Q: The target is a sensor histidine kinase from Arcobacteraceae, possibly just one domain of it.

Target sequence: MKYRNELINNQILQSKIKALENELNPHFLFNALNSISELIYLNQKKAEKATLDLSKFLRNAINKESLVSINTEIKMVKTYLEIENIRFDNNIVLNIHPLVKEDSIKIPKFSIQLLVENAIKHGYKGNKLQIDIKIEKEKIEVTNNGKTIERIVFGTGLTNLQERLFLLNVGKLDYKTYKDKMSFIIYLKGK

Starting minibinder: MSEEEEEKIEELMEEIVEKLERKLLKFIREANKSDPKSIQKILKKFLEMGRKFLKEILEAREEAE

Backbone model:
């Protein structure tokens, strides 16, 4: 009974994790193509780099690993933002504050990227947006400037991240709002 | 789904991404040699080709489920 229930629960858990991991964002991908096409005659070298960045992003997205190192996730975020900044005219500024020389901590793939996507969605108002990623042993905090909403309702992406953090036993997602900035925080489970 | 089936789908998707990268880069490099009257037609063709490959990637991932 107990052994059989554990096997079934593990299969359900793996199925839910894989379903959540399959949320590749089609809107980003098609917007990236549009951005590249606009660059072809304006800056061929930049169009080629954006194409290489898009293919690198896709290769990382299609691998089957559910947990990645924080350094891998940061590299993916930088690639994502370089592509997005084509259409934002470099108005999205990313600052990363890592203190870790070695990265043994694993997090769900797209964890930090989803927080950055959310910071852009709610924080960008047509002028420069500052996004700070602070990486600490016990937490990862993504903060953006700008006016905030007192209460946040998680959409599909943030809900999926919260579920993946729980199902993979990595931690939990929370947020804090301030007068002129908002933070999304992944609290990492201790070992 | 078996681990062997997942690896085969992943390999298919990686092959599609490689083809996408190669064909888009070739298109970009050759597009600047075209006359300006062709620009709209060339950009439309680039987008159609890129969208086709992205749809193949998305469809291959759906079949893995």
């Amino acid at each position: 009974m107990k052994y059989r229930n554990e096997l079934i629960n593990n299969q359900i858990l793996q199925s839910k994790i894989k379903a959540l991991e399959n949320e590749l964002n089609p809107h980003f991908l098609f917007n990236a193509l549009n951005s590249i096409s606009e660059l072809i005659y304006l800056n061929q070298k930049k169009a080629e780099k954006a194409t290489l960045d898009l293919s690198k992003f896709l290769r990382n997205a299609i691998n089957k690993e559910s947990l990645v190192s924080i350094n891998t996730e940061i590299k993916m975020v930088k690639t994502y933002l370089e592509i997005e900044n084509i259409r934002f005219d470099n108005n999205i500024v990313l600052n990363i504050h890592p203190l870790v020389k070695e990265d043994s901590i694993k997090i769900p793939k797209f964890s930090i990227q989803l927080l950055v996507e959310n910071a852009i969605k709610h924080g960008y108002k047509g002028n420069k947006l500052q996004i700070d990623i602070k990486i600490e042993k016990e937490k990862i905090e993504v903060t953006n400037n700008g006016k905030t909403i007192e209460r946040i309702v998680f959409g599909t992406g943030l809900t999926n991240l919260q579920e993946r953090l729980f199902l993979l036993n990595v931690g939990k997602l929370d947020y804090k709002t301030y007068k002129d900035k908002m933070s999304f925080i992944i609290y990492l489970k201790g070992k | 789904m078996s681990e062997e089936e997942e690896e085969k789908i992943e390999e298919l998707m990686e092959e599609i991404v490689e083809k996408l990268e190669r064909k888009l880069l070739k298109f970009i490099r050759e597009a600047n040699k075209s006359d300006p009257k062709s620009i709209q037609k060339i950009l439309k063709k680039f987008l159609e080709m890129g969208r086709k490959f992205l749809k193949e990637i998305l469809e291959a991932r759906e079949e893995a489920e």

A: Every structure and binding outcome here is computed, and none is measured.

Q: What does R61M do to the binder?

A: It is predicted to improve binding and becomes the incumbent. In the binder's second helix, R61 touches target N22 and hydrogen-bonds to the backbone of target A61, but lies near the target's positively charged K109. Methionine rests against target L24 instead. Relieving repulsion while adding a nonpolar contact may explain the gain.

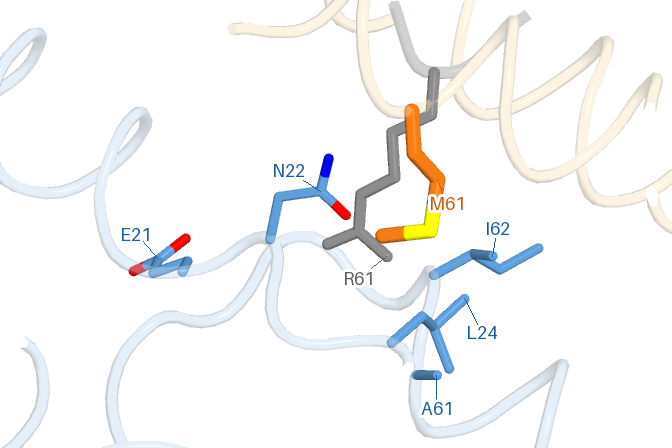
R61M near target N22, L24 and A61, with the old side chain gray, the new one orange and target residues blue. Dashes in these pictures mark polar contacts in a single prediction; a bond that most other predictions lack is treated as absent in the text.

Q: What about M13F+N32I+L58R+E65K?

A: This mutant underperforms badly in silico, with no reliable binding arrangement. In the incumbent, M13 meets target I62, N32 and E65 hydrogen-bond to target Q44 and N22, and L58 sits among target L24, P26, L29 and F30. Putting a charge in that greasy patch is a plausible cause, though not an isolated one.

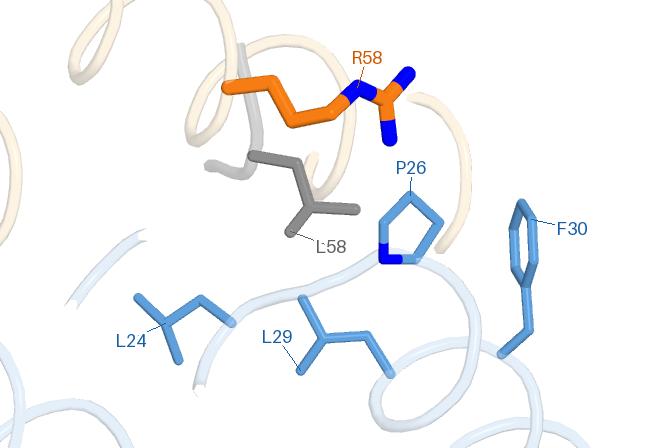
L58R with target L24, P26, L29 and F30.

Q: And I28T+N32A+L43K+M61R?

A: Predicted binding is about the same, so the incumbent stays. The smaller T28 keeps target A47 but loses target I40, and A32 touches target Q44 without the hydrogen bond. K43 gives up target I40 and forms a salt bridge with target E38, while the restored R61 bonds to the target backbone. Gains and losses may cancel.

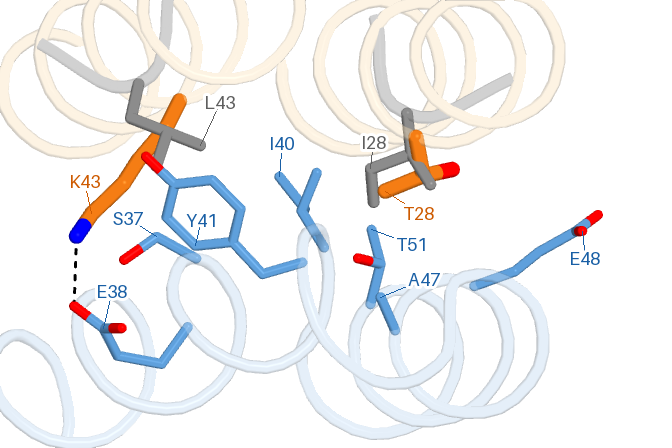
I28T and L43K near target E38, I40, Y41 and A47.

Q: How does L43F+L58I+M61Y+E65H fare?

A: It is expected to be a weaker binder. The pose shifts, and F43 moves from target I40 and Y41 to N34 and S37. Y61 and H65 find nonpolar partners in target I17, L20 and L13, but I58 has no lasting hold on the patch its leucine covered. The new contacts apparently fail to compensate.

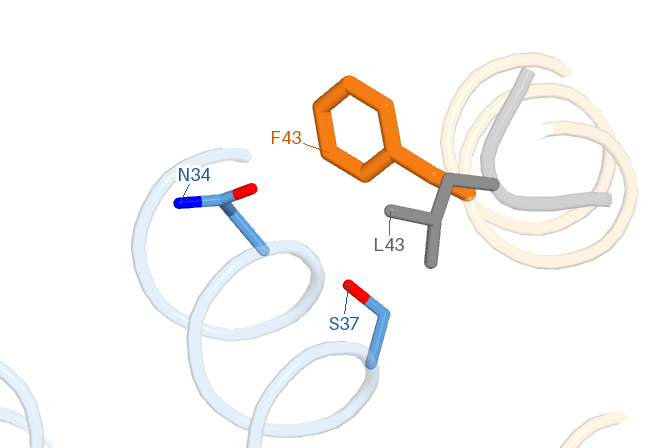
L43F beside target N34 and S37, with the old binder overlaid on the new pose.

Q: What happens with L20F alone?

A: Predicted binding is far weaker, and the complex cannot be placed with confidence. Binder L20, in the first helix, only grazes target L58. The ring may not fit this particular arrangement, but the contacts don't show why.

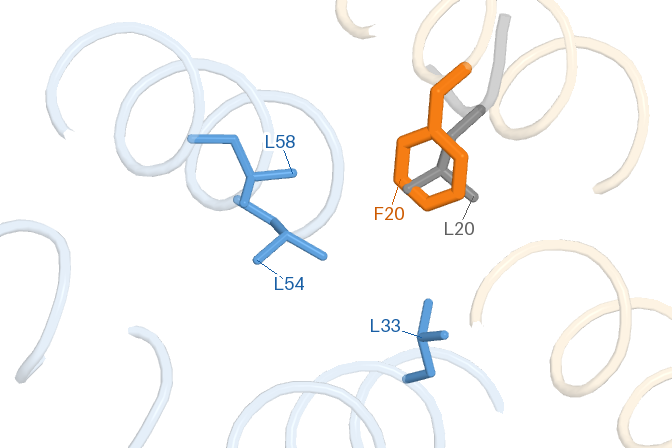
L20F near target L33, L54 and L58.

Q: And E6K+E10Y+A31G+M61Q?

A: The mutant is far inferior by the score. K6 loses the salt bridge to target K18, and G31 lets go of target Y41. Y10 adds target I62 to its contact with K64, while the polar Q61 trades target L24 for L20. Binder L58 also slips off target L29 and F30. Lost charge pairing and nonpolar coverage could both contribute.

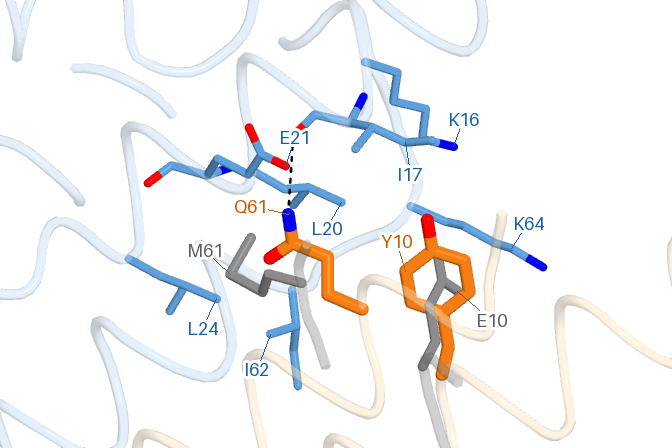
M61Q and E10Y with target L20, L24, I62 and K64.

Q: What about E10Y+R29E+A31G+L43K?

A: This one outperforms in silico and becomes the incumbent. Y10 again spans target I62 and K64, and K43 bridges to target E38 while touching S37 and I40. E29 forfeits the salt bridge to target E48 and G31 only brushes target Y41, but binder P36 now meets that ring. The tyrosine and lysine are plausible contributors, though each has also appeared in a mutant that brought no gain.

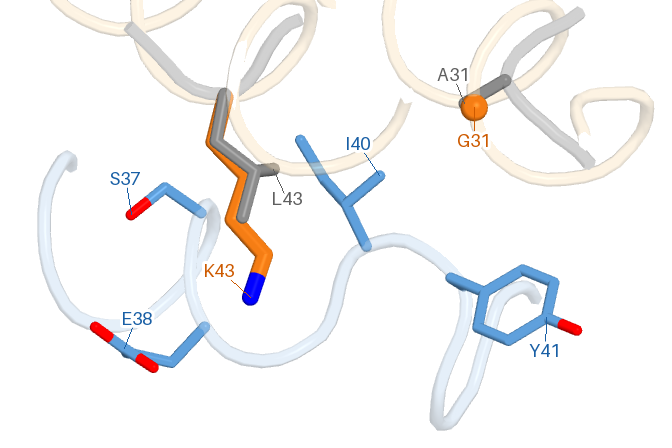
L43K and A31G near target S37, E38, I40 and Y41.

Q: What follows from E18Q+N32D+L47Y+E62D?

A: There is little change in silico, and the incumbent stands. The pose shifts, with Y47 meeting target F30 where leucine covered L33, N34 and S37. D32 loses target Q44, while positions 18 and 62 had little contact to begin with. A new salt bridge from binder E6 to target K16 may help offset the losses.

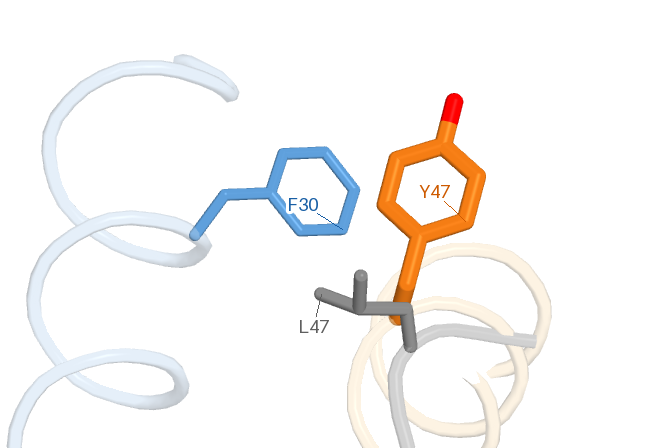
L47Y beside target F30, with the old binder overlaid on the new pose.

Q: And E65Q by itself?

A: It is level by the score and is not kept. The binder's last residue still touches target K18 but leaves A19. Its negative charge seems to matter little here.

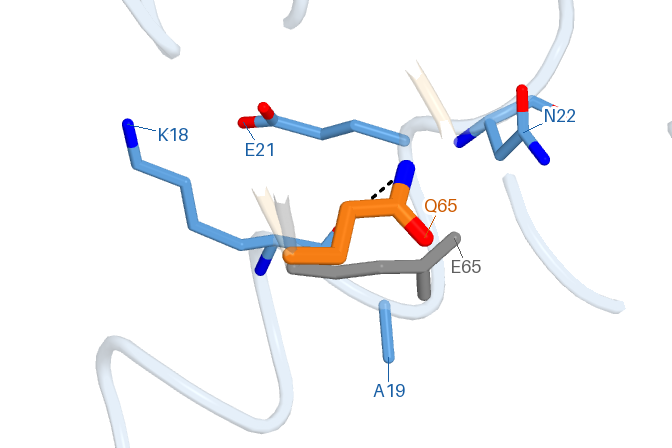
E65Q near target K18 and A19.

Q: How about E14P+F46W+L58F+E62A?

A: It is predicted to impair binding severely. W46 keeps the phenylalanine's partners, target L33, I36, S37 and I40, and adds a hydrogen bond to the L33 backbone. F58 swaps target F30 for L29, A62 loses a marginal contact, and P14 nearly leaves target I62. These changes hardly explain so large a drop, but proline may disrupt the first helix.

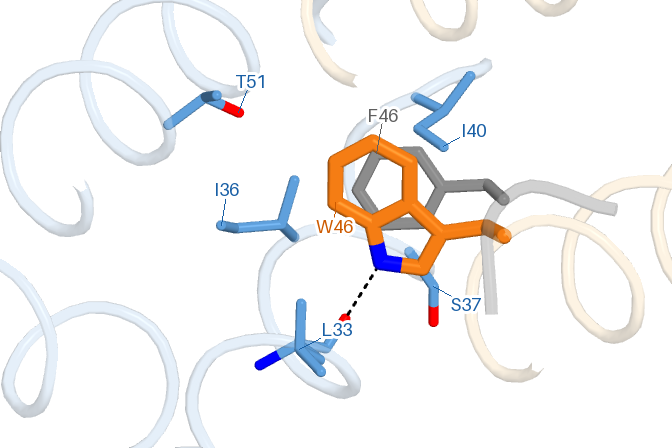
F46W with target L33, I36, S37 and I40.

Q: What does F46I do alone?

A: Predicted binding holds about steady, and the incumbent is retained. Isoleucine keeps target L33 but no longer reaches I36, S37 or I40. Elsewhere, binder E6 pairs with target K16 and Y10 gains target N63. The ring appears dispensable, despite its broad contact.

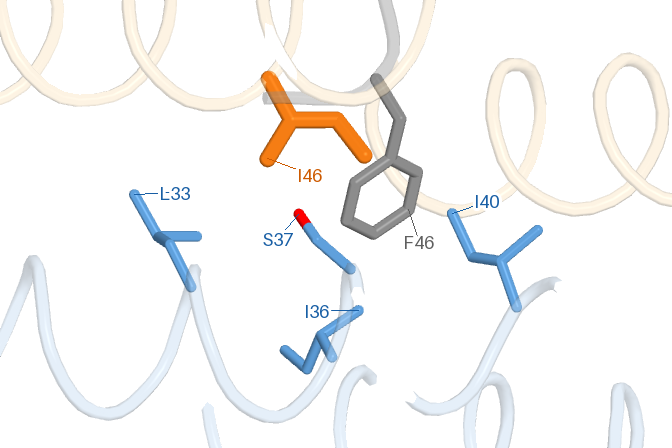
F46I with target L33, I36, S37 and I40.

Q: And M13A+P36S+R51L+M61Q?

A: This is expected to be a much weaker binder. A13 still meets target I62, but S36 almost loses target Y41. L51 gains target L33 and gives up the hydrogen bond to N34, while Q61 leaves target L24 and I62 for L20. Both mutants with Q61 have fallen sharply, which makes it suspect, although it never appears alone.

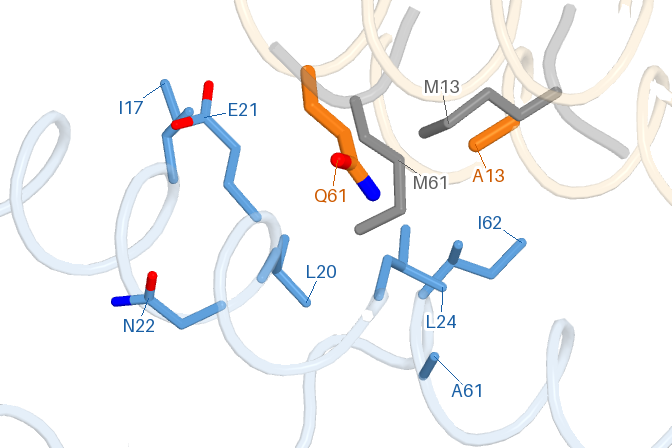
M61Q and M13A near target L20, L24 and I62.

Q: What about L20F+N32A+A64L+E65Q?

A: The mutant is superior by the score and becomes the incumbent. The pose shifts, and F20 nestles against target L29, L33 and L58. L64 gains a contact with target I17, which Q65 also reaches, and A32 touches target Q44 without hydrogen bonding. Since L20F failed alone on an earlier incumbent, its value seems to depend on the surrounding residues and the pose.

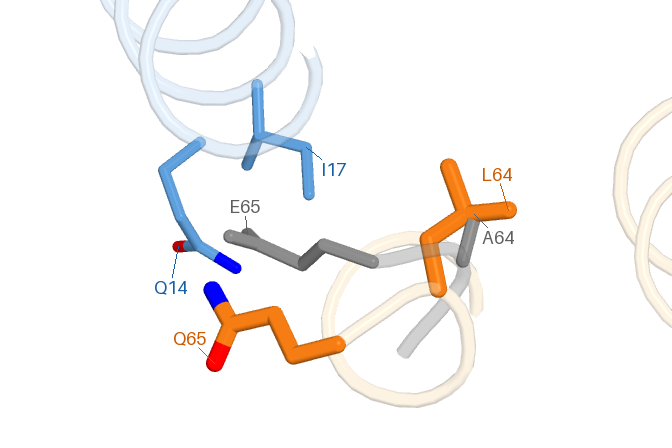
E65Q and A64L near target Q14 and I17, with the old binder overlaid on the new pose.

Q: What does Y10F change?

A: Predicted binding barely moves, so tyrosine stays. Phenylalanine loses the hydrogen bond to target K16 but lies along target I62, N63 and K64, and binder E6 pairs with that K16. The hydroxyl seems unnecessary.

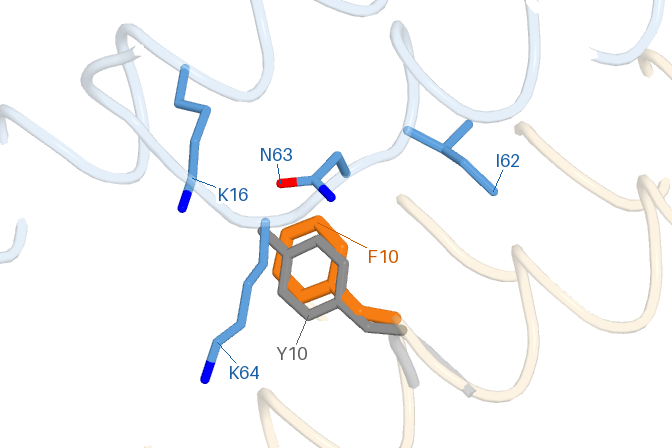
Y10F with target K16, I62, N63 and K64.

Q: And E7D+F27Y+P36G+F46I?

A: It roughly ties in silico and is not adopted. D7 preserves the salt bridge to target K64, Y27 just skims target I40, and G36 loses target Y41. I46 again retains only target L33, supporting the idea that a smaller nonpolar residue suffices there.

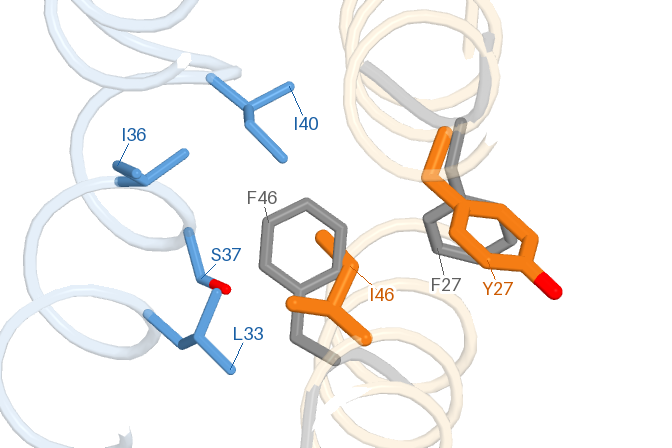
F46I and F27Y near target L33, I36, S37 and I40.

Q: How does E21Y+I39V+R51N+F53V compare?

A: It underperforms in silico. Y21 stays against target L52 and S55 but loses glutamate's hydrogen bond to S55 and salt bridge to R59. V39 and N51 keep target Y41 and F30 respectively, while V53 no longer reaches target L29 and L58. Either the lost polar links or the thinner nonpolar cover could be responsible.

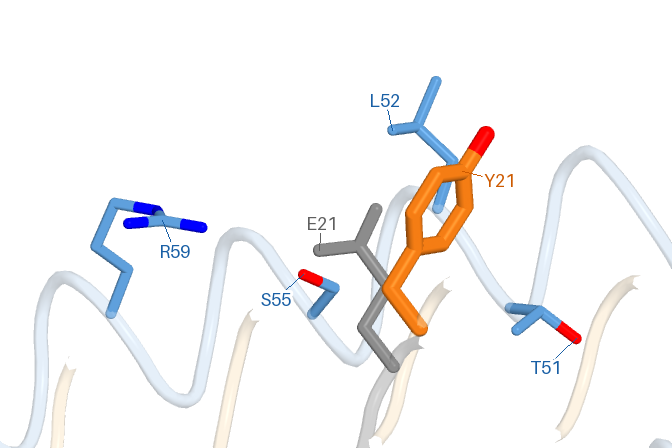
E21Y with target T51, L52, S55 and R59.

Q: What about E6D+E21W+G50E+Q65E?

A: Predicted binding is far weaker, with no dependable model of the complex. Binder E6 is peripheral and Q65 touches target I17. Tryptophan cannot reproduce E21's salt bridge to target R59, and G50E puts bulk and charge right beside target L29, F30 and L33. Either of those two substitutions might unseat the binder.

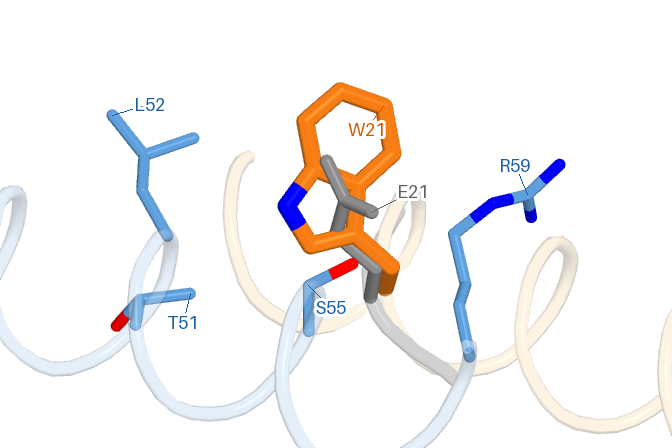
E21W near target T51, L52, S55 and R59.

Q: And E14A+F20Y+L25Y+R51P?

A: It is predicted to impair binding. Y20 loses its hold on target L29, L33 and L58, perhaps because a hydroxyl suits that nonpolar site poorly. Y25 keeps target T51 but drops E48, and A14 recedes from target I62. P51 loses target F30 and may distort the second helix.

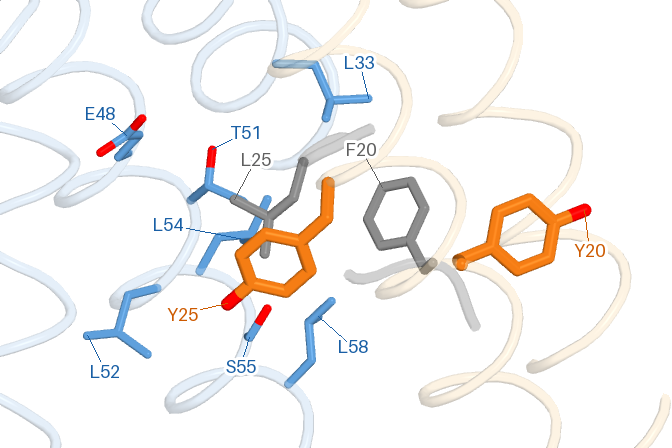
L25Y and F20Y near target L33, E48, T51 and L58.

Q: Which design is best overall?

A: The incumbent carrying R61M, then E10Y+R29E+A31G+L43K, then L20F+N32A+A64L+E65Q. It is expected to be a much stronger binder than the start, and its interface is confidently modelled.

Final sequence: MSEEEEEKIYELMEEIVEKFERKLLKFIEEGAKSDPKSIQKIKKKFLEMGRKFLKEILEAMEELQ

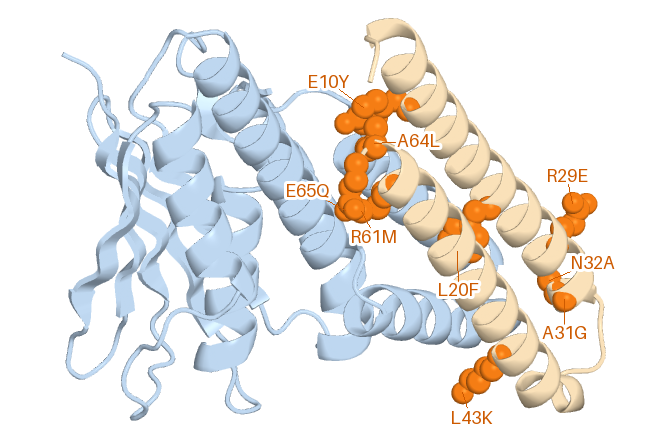
The final complex, with the target pale blue, the binder pale orange and side chains that differ from the start as orange spheres.

Q: What does this target want from a binder?

A: The predictions favor nonpolar cover over target L29, F30, L33, I36, I40 and L58, supplied by binder F20, L24, I28, F46, L47, F53 and L54. Position 46 tolerates isoleucine, while phenylalanine at 20 works only in a suitable context. Binder M13 and V17 cover target I62, P36 and I39 flank target Y41, and M61 and L64 reach target L20 and I17. Of these last two, methionine at 61 has the support of an isolated gain over arginine.

Around this core, the favored design pairs binder E21 with target S55 and R59, K43 with target E38, and an acid at 7 with target K64. Either tyrosine or phenylalanine serves at binder position 10.

The predictions discourage prolines within the helices at 14 and 51, charges at 50 or 58, aromatics at 21, tyrosine at 20 and glutamine at 61. Each of these comes from combined substitutions, so the individual blame remains an inference.